Designing a nanobody against a Thermococcus nautili protein

The starting design is a 124-residue nanobody that sits against its target, a putative nucleotidyltransferase from Thermococcus nautili, using all three CDR loops and part of its framework. Every structure and outcome here is computed, with no measurement behind it.

Target: MSPPKSTTLESTGNKAQALDEFIRRVEARFGDSVEEIILFGSRARGNHDEESDIDLLIVGDVDFDGLMEVVTNILLEYGELISPIVLKPEEFRKRRDSFIRTVLSEGKVLYSSISTP

Starting nanobody: EVQLVESGGGLVQPGGSLRLSCAASGRTFSIFVMGWYRQAPGKGRELVAGIVVATGLTGYADSVKGRFTISRDNAKNTLYLQMNSLRPEDTAVYYCAFIPKQQSKGFRSINKYWGQGTLVTVSS

Predicted structure:
Amino acid sequence: MSPPKSTTLESTGNKAQALDEFIRRVEARFGDSVEEIILFGSRARGNHDEESDIDLLIVGDVDFDGLMEVVTNILLEYGELISPIVLKPEEFRKRRDSFIRTVLSEGKVLYSSISTP
Amino acid sequence: EVQLVESGGGLVQPGGSLRLSCAASGRTFSIFVMGWYRQAPGKGRELVAGIVVATGLTGYADSVKGRFTISRDNAKNTLYLQMNSLRPEDTAVYYCAFIPKQQSKGFRSINKYWGQGTLVTVSS
């Protein structure tokens, strides 16, 4: 697995550090329960402004209350709000609604724990 | 709809103190985080202090630690920022923000509600 790629972040310092640390803490806390973390929305498209949230999809069997604890800590330590959405892996693989199609078309994978078939 | 109104800004000398208040009006909602942000001229908005409603956990920007204290009223939906030992670098428009509690997993993004801002000027 790789650290976040700089191609999707608009700022170089605090936002990049917040996102990298969020991913690290989510991996550490949830381990095998997290399969992928995918950036989507304006920051994935590159048309965000400075006040845009960081929109992430967490694919995994992840306790949402525990995830929001990580979100809170990153917000308080870095001043950056990360807006996670959680889907179970079977949901992500089977759904083909407009949200999933948007993520599949524009999303940028920041973390993956699963082996490529 | 929720409206947030900040008050308490003004002109103060370096080393002085101010107390900011943020009152919410409109529909009641469950709040996840209350925070103070500031925006200096020509700069982006930055988080100054935040408090998690359920736990009371607080956090501060490094530049204000030990000088600023965030607190809230037990009656809920009222937020304060006590600012001590003010410096010229603290000059900014201060905004409160309320982050509503996200009620379910899945498709909802977290939205912030912002106030109109209150100007703090620290100058001799």
């Amino acid at each position: 697995m790789s650290p976040p790629k700089s191609t999707t972040l608009e700022s170089t310092g605090n936002k990049a550090q917040a996102l990298d640390e969020f991913i690290r803490r989510v991996e550490a806390r949830f381990g095998d329960s997290v399969e992928e973390i995918i950036l989507f929305g304006s920051r994935a498209r590159g048309n965000h402004d400075e006040e845009s949230d960081i929109d992430l999809l967490i694919v995994g069997d992840v306790d949402f209350d525990g995830l929001m604890e990580v979100v809170t800590n990153i917000l308080l330590e870095y001043g950056e709000l990360i807006s996670p959405i959680v889907l179970k892996p079977e949901e992500f693989r089977k759904r083909r609604d407009s949200f999933i199609r948007t993520v599949l078309s524009e999303g940028k994978v920041l973390y993956s724990s699963i082996s490529t078939p | 709809e929720v409206q947030l109104v900040e008050s308490g800004g003004g002109l103060v000398q370096p080393g002085g103190s101010l107390r900011l208040s943020c009152a919410a009006s409109g529909r009641t909602f469950s709040i996840f985080v209350m925070g103070w942000y500031r925006q200096a001229p020509g700069k982006g908005r930055e988080l100054v202090a935040g408090i998690v409603v359920a736990t009371g956990l607080t956090g501060y920007a490094d530049s204000v630690k030990g000088r600023f204290t965030i607190s809230r009223d037990n009656a809920k939906n009222t937020l304060y920022l006590q600012m001590n030992s003010l410096r010229p670098e603290d000059t900014a428009v201060y905004y409160c923000a309320f982050i509503p509690k996200q009620q379910s997993k899945g498709f909802r993004s977290i939205n912030k509600y912002w106030g109109q801002g209150t100007l703090v000027t620290v100058s001799s």

Numbering is sequential along each chain, not by antibody convention, and residues belong to the nanobody unless marked as the target's. The interface is largely hydrophobic: F32 in CDR1 rests on target M68 and T72, V52 and L57 in CDR2 meet target T72 and L76, and CDR3 covers target L81 and F99. In the framework, L47 lies against target L75 and G79, and R45 forms a salt bridge with target E51. Each mutant is compared with the parent sequence, the best design so far.

1. F32 rests on target M68 and T72, while in CDR3, G106 grazes target I85 and F107 leans on target F99. How does F32N/G106V/F107K rate as a change to binding? Prediction: harmful, most likely. No reliable pose emerges. Replacing aromatic rings with polar groups may sacrifice hydrophobic packing, though no single mutation can be blamed.

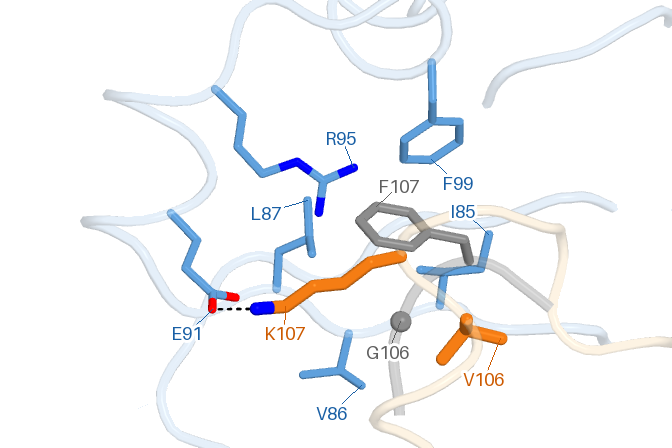
F107K and G106V near target I85, R95 and F99, with old side chains gray, new ones orange and target residues blue. In every panel, a dashed line is a polar contact in that particular model; a bond that most other predictions lack is treated as absent in the text.

2. G59 in CDR2 brushes target L76, and S104 in CDR3 has no lasting contact. Does the G59R/S104G mutant lose affinity? Prediction: yes, affinity is lost. Its placement is uncertain; a long, charged arginine may suit the leucine surface poorly, or glycine may loosen CDR3.

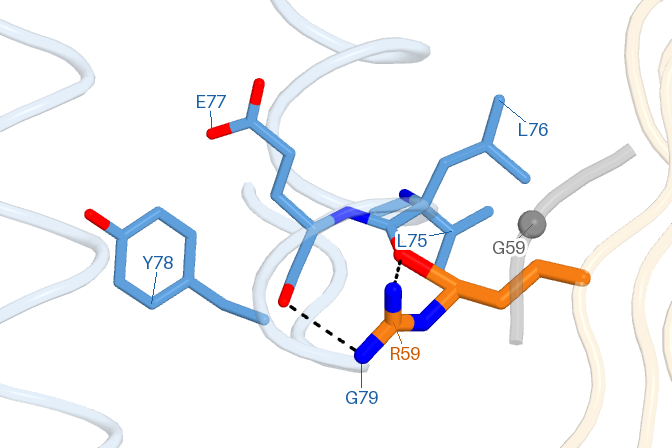
G59R near target L75, L76 and E77.

3. G50 in CDR2 lies just within reach of target L76. What would you expect G50L to do to binding strength? Prediction: probably weaken it. The mutant finds no convincing pose, perhaps because leucine needs more room than this spot beside the target helix offers.

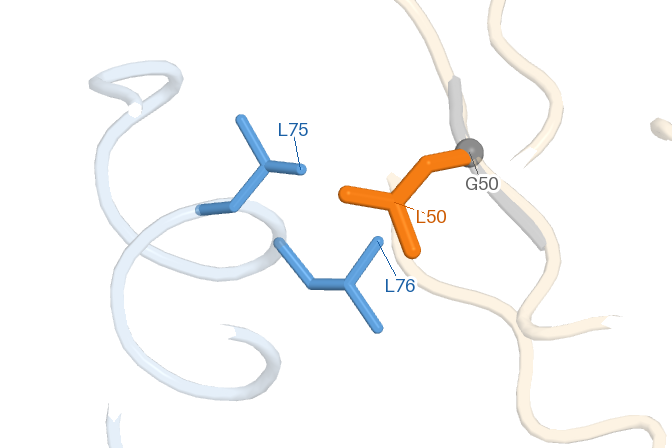
G50L laid onto the parent's pose, near target L75 and L76.

4. L57 in CDR2 sits against target L76. After L57F, how well does the nanobody bind? Prediction: probably less well than before. The complex cannot be modelled confidently. Phenylalanine is also hydrophobic, so its broad, rigid shape may be the difficulty.

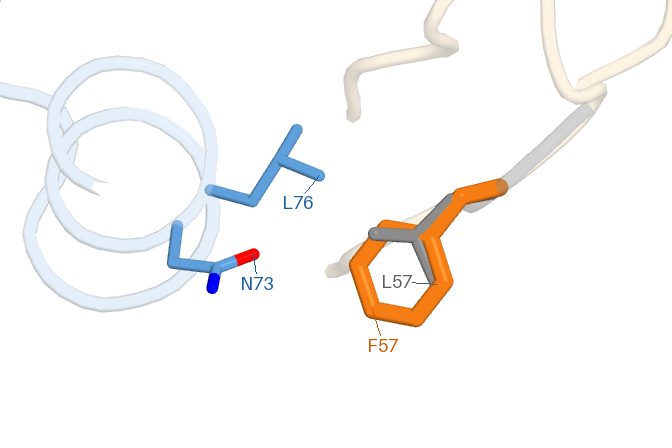
L57F laid onto the parent's pose, near target N73 and L76.

5. Neither K101 nor S109, both in CDR3, touches the target consistently. Is binding impaired by K101R/S109G? Prediction: not at all; it is enhanced, and both mutations are kept. The nanobody repositions, G109 skims target S83 and I85, and I110 gains a backbone hydrogen bond to target S83. R101 has no stable partner here, so glycine's flexibility may be what helps, though its effect is not isolated.

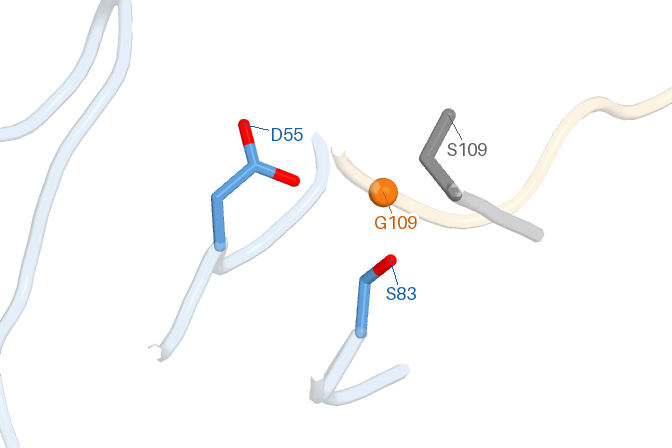
S109G near target D55 and S83.

6. G109 skims target S83 and I85, while K112 in CDR3 forms a salt bridge with target D53 and lies along target L81. Could G109L/K112R boost binding? Prediction: no, binding likely stays level, and the parent sequence stands. L109 reaches target M68, R112 retains lysine's partners, and R108 gains a salt bridge with target D55. Those gains may be offset as I99 loses its packing against target L81, and I110 its packing and hydrogen bond with target S83.

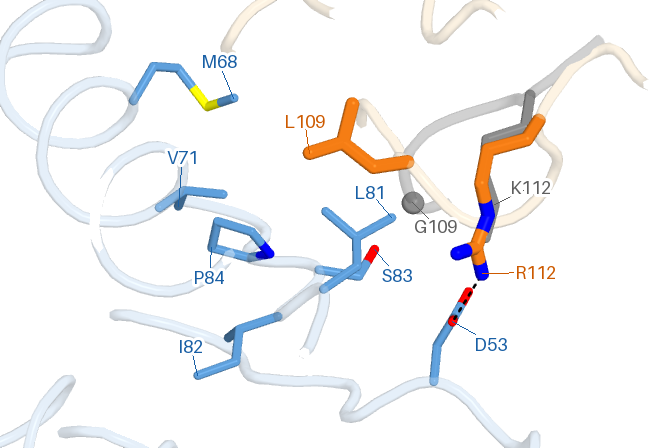
G109L/K112R near target D53, M68 and L81, with the parent laid onto the new pose.

7. I99 in CDR3 presses on target L81, and G109 lightly meets target S83 and I85. How would you rate I99L/G109Y for binding? Prediction: very harmful, most likely. No dependable pose results. Tyrosine may crowd the target strand, although the altered branching at position 99 could also matter.

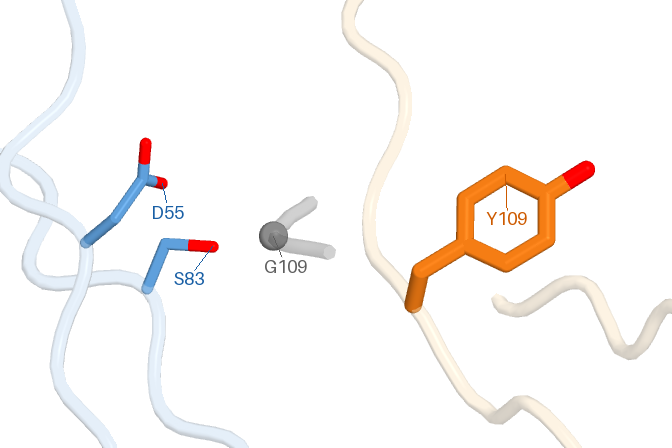
G109Y laid onto the parent's pose, near target D55 and S83.

8. K112 pairs with target D53 and lies along target L81. Does the K112Y mutant lose affinity? Prediction: yes, a great deal. The nanobody cannot be placed reliably, plausibly because tyrosine lacks the positive charge for the salt bridge.

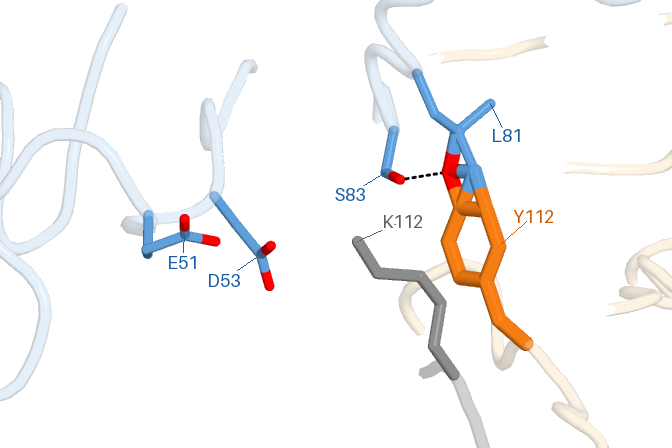
K112Y near target E51, D53 and L81.

9. With K112 still contacting target D53 and L81, what would you expect K112R alone to do to binding? Prediction: probably strengthen it, so R112 joins the parent sequence. The partners are unchanged, but arginine's broad guanidinium group may engage the aspartate better. This suggests that G109L cancels a benefit in mutant 6.

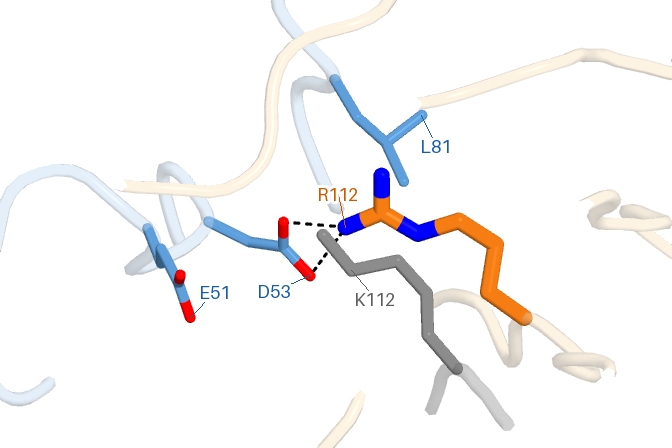
K112R near target E51, D53 and L81.

10. L57 sits against target L76, and F107 against target F99. After L57E/F107L, how well does the nanobody bind? Prediction: probably far better, and both mutations carry forward. In a shifted pose, L107 nestles among target I85, L87, R95 and F99, while E57 still meets target L76. K105 gains a backbone hydrogen bond to target R95, and R108 rests on target F64 and pairs backbone to backbone with target V86. Q103 leaves target F64, and I110 loses its hydrogen bond to target S83. Leucine may seat CDR3 better, but E57 could share the credit.

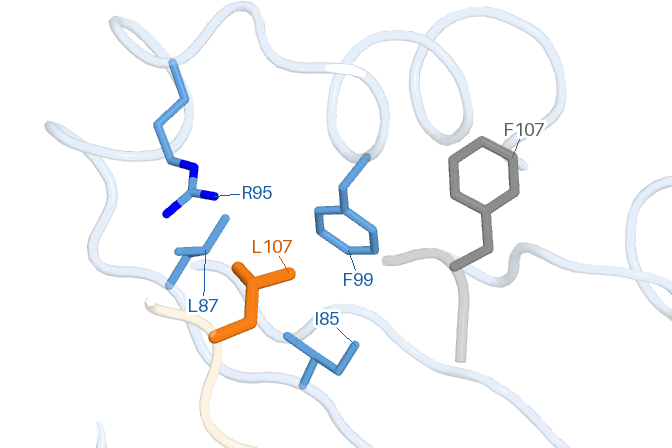
F107L near target I85, L87, R95 and F99, with the parent laid onto the new pose.

11. R112 bridges to target D53 and leans on target L81. Is binding impaired by R112Y? Prediction: yes, severely. No trustworthy pose remains, and as in mutant 8, the missing charge is a likely cause.

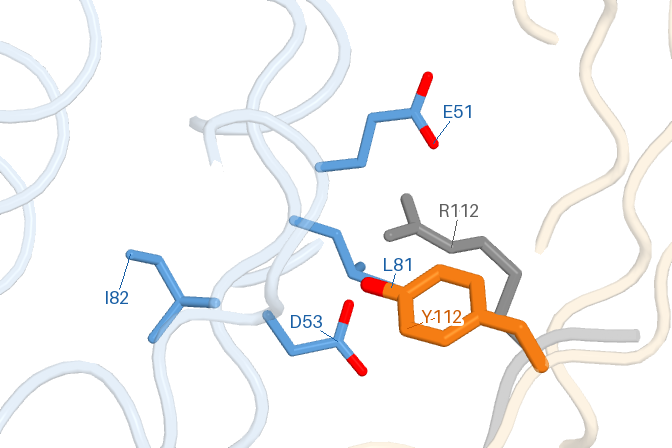
R112Y laid onto the parent's pose, near target D53 and L81.

12. I99 presses on target L81, and K105 in CDR3 makes a backbone hydrogen bond to target R95. Could I99V/K105G boost binding? Prediction: no, it likely reduces binding sharply. The pose moves, leaving V99 only grazing target L81, and G105 grazing target V86 and L87. L107 slips off target L87 and R95, and framework Q39 loses its hydrogen bond to target E51. Glycine may slacken the loop, though valine's shorter reach could contribute.

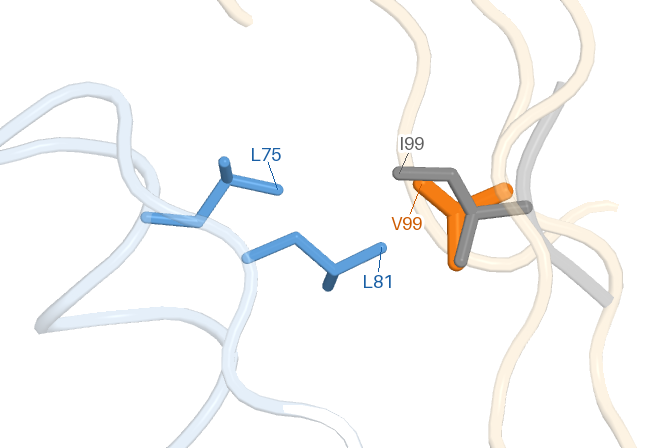
I99V near target L75 and L81.

13. G50 and G59 both brush target L76, and R112 holds target D53 and L81. How does G50N/G59E/R112F rate for binding? Prediction: very harmful, most likely. No clear pose is found. Losing the salt bridge and enlarging the glycines both echo earlier setbacks, but their effects cannot be separated.

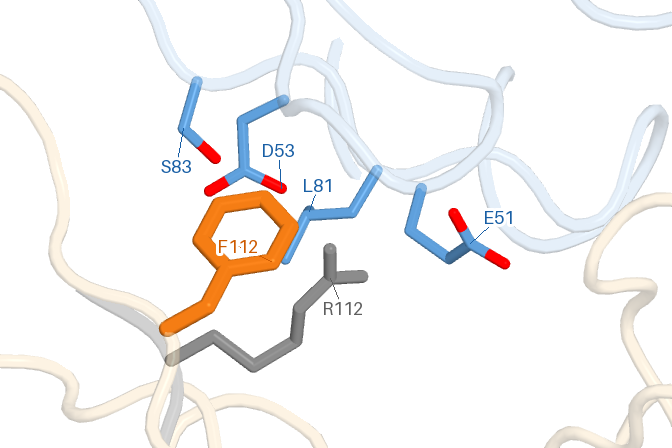
R112F near target E51, D53 and L81.

14. I99 rests on target L81, while I31 in CDR1 and N111 in CDR3 make no persistent contact. Does the I31T/I99V/N111K mutant lose affinity? Prediction: no, it gains affinity and becomes the parent sequence. V99 stays against target L81, and T31 and K111 find no regular partners, so the contacts leave the gain unexplained. Valine's acceptance here casts suspicion on K105G in mutant 12.

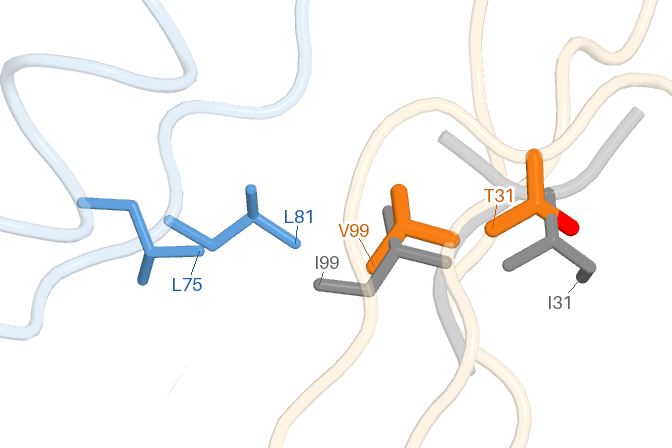
I99V and I31T, shown with target L75 and L81.

15. G59 brushes target L76, K105 bonds to target R95, and R108 lies on target F64 and V86, pairing with the latter's backbone. What would you expect G59L/K105D/R108M to do to binding? Prediction: probably weaken it. L59 settles on target L75 and L76, and the backbone bonds survive, but M108 lacks the packing against target V86. V33, L47 and I110 also come away from target T72, L75 and F64, respectively. The new leucine contacts may come at their neighbours' expense.

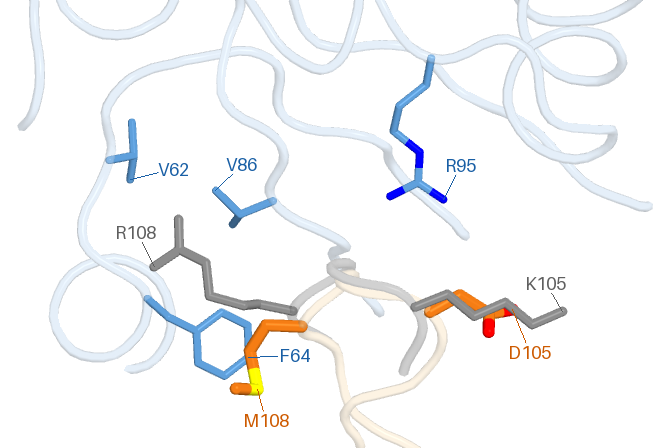
R108M and K105D near target F64, V86 and R95.

The best design overall is mutant 14, which carries I31T/L57E/I99V/K101R/F107L/S109G/N111K/K112R and is predicted to bind far better than the start.

Final nanobody: EVQLVESGGGLVQPGGSLRLSCAASGRTFSTFVMGWYRQAPGKGRELVAGIVVATGETGYADSVKGRFTISRDNAKNTLYLQMNSLRPEDTAVYYCAFVPRQQSKGLRGIKRYWGQGTLVTVSS

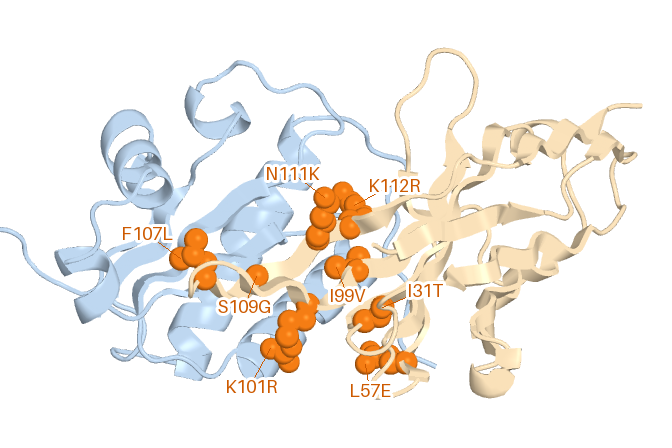
The final complex, with the target pale blue, the nanobody pale orange and side chains that differ from the start as orange spheres.

The predictions favor a binder that covers the target's hydrophobic helix face with F32, V33, L47 and V52 and lays CDR3 along the neighbouring strand. There they favor aliphatic side chains: V99 on target L81, L107 among target I85, L87 and F99, and I110 against target F64, M68 and P84. Backbone hydrogen bonds at positions 105 and 108 appear to steady that loop. The target's acidic residues call for positive or polar partners: R112 for target D53, R101 for target D65, and Q39 and R45 for target E51.

The predictions argue most clearly against aromatic residues at 112, and also against leucine at 50 and phenylalanine at 57. Less certainly, because these mutations come in combinations, they favor keeping glycine at 59 and 109 while avoiding it at 105.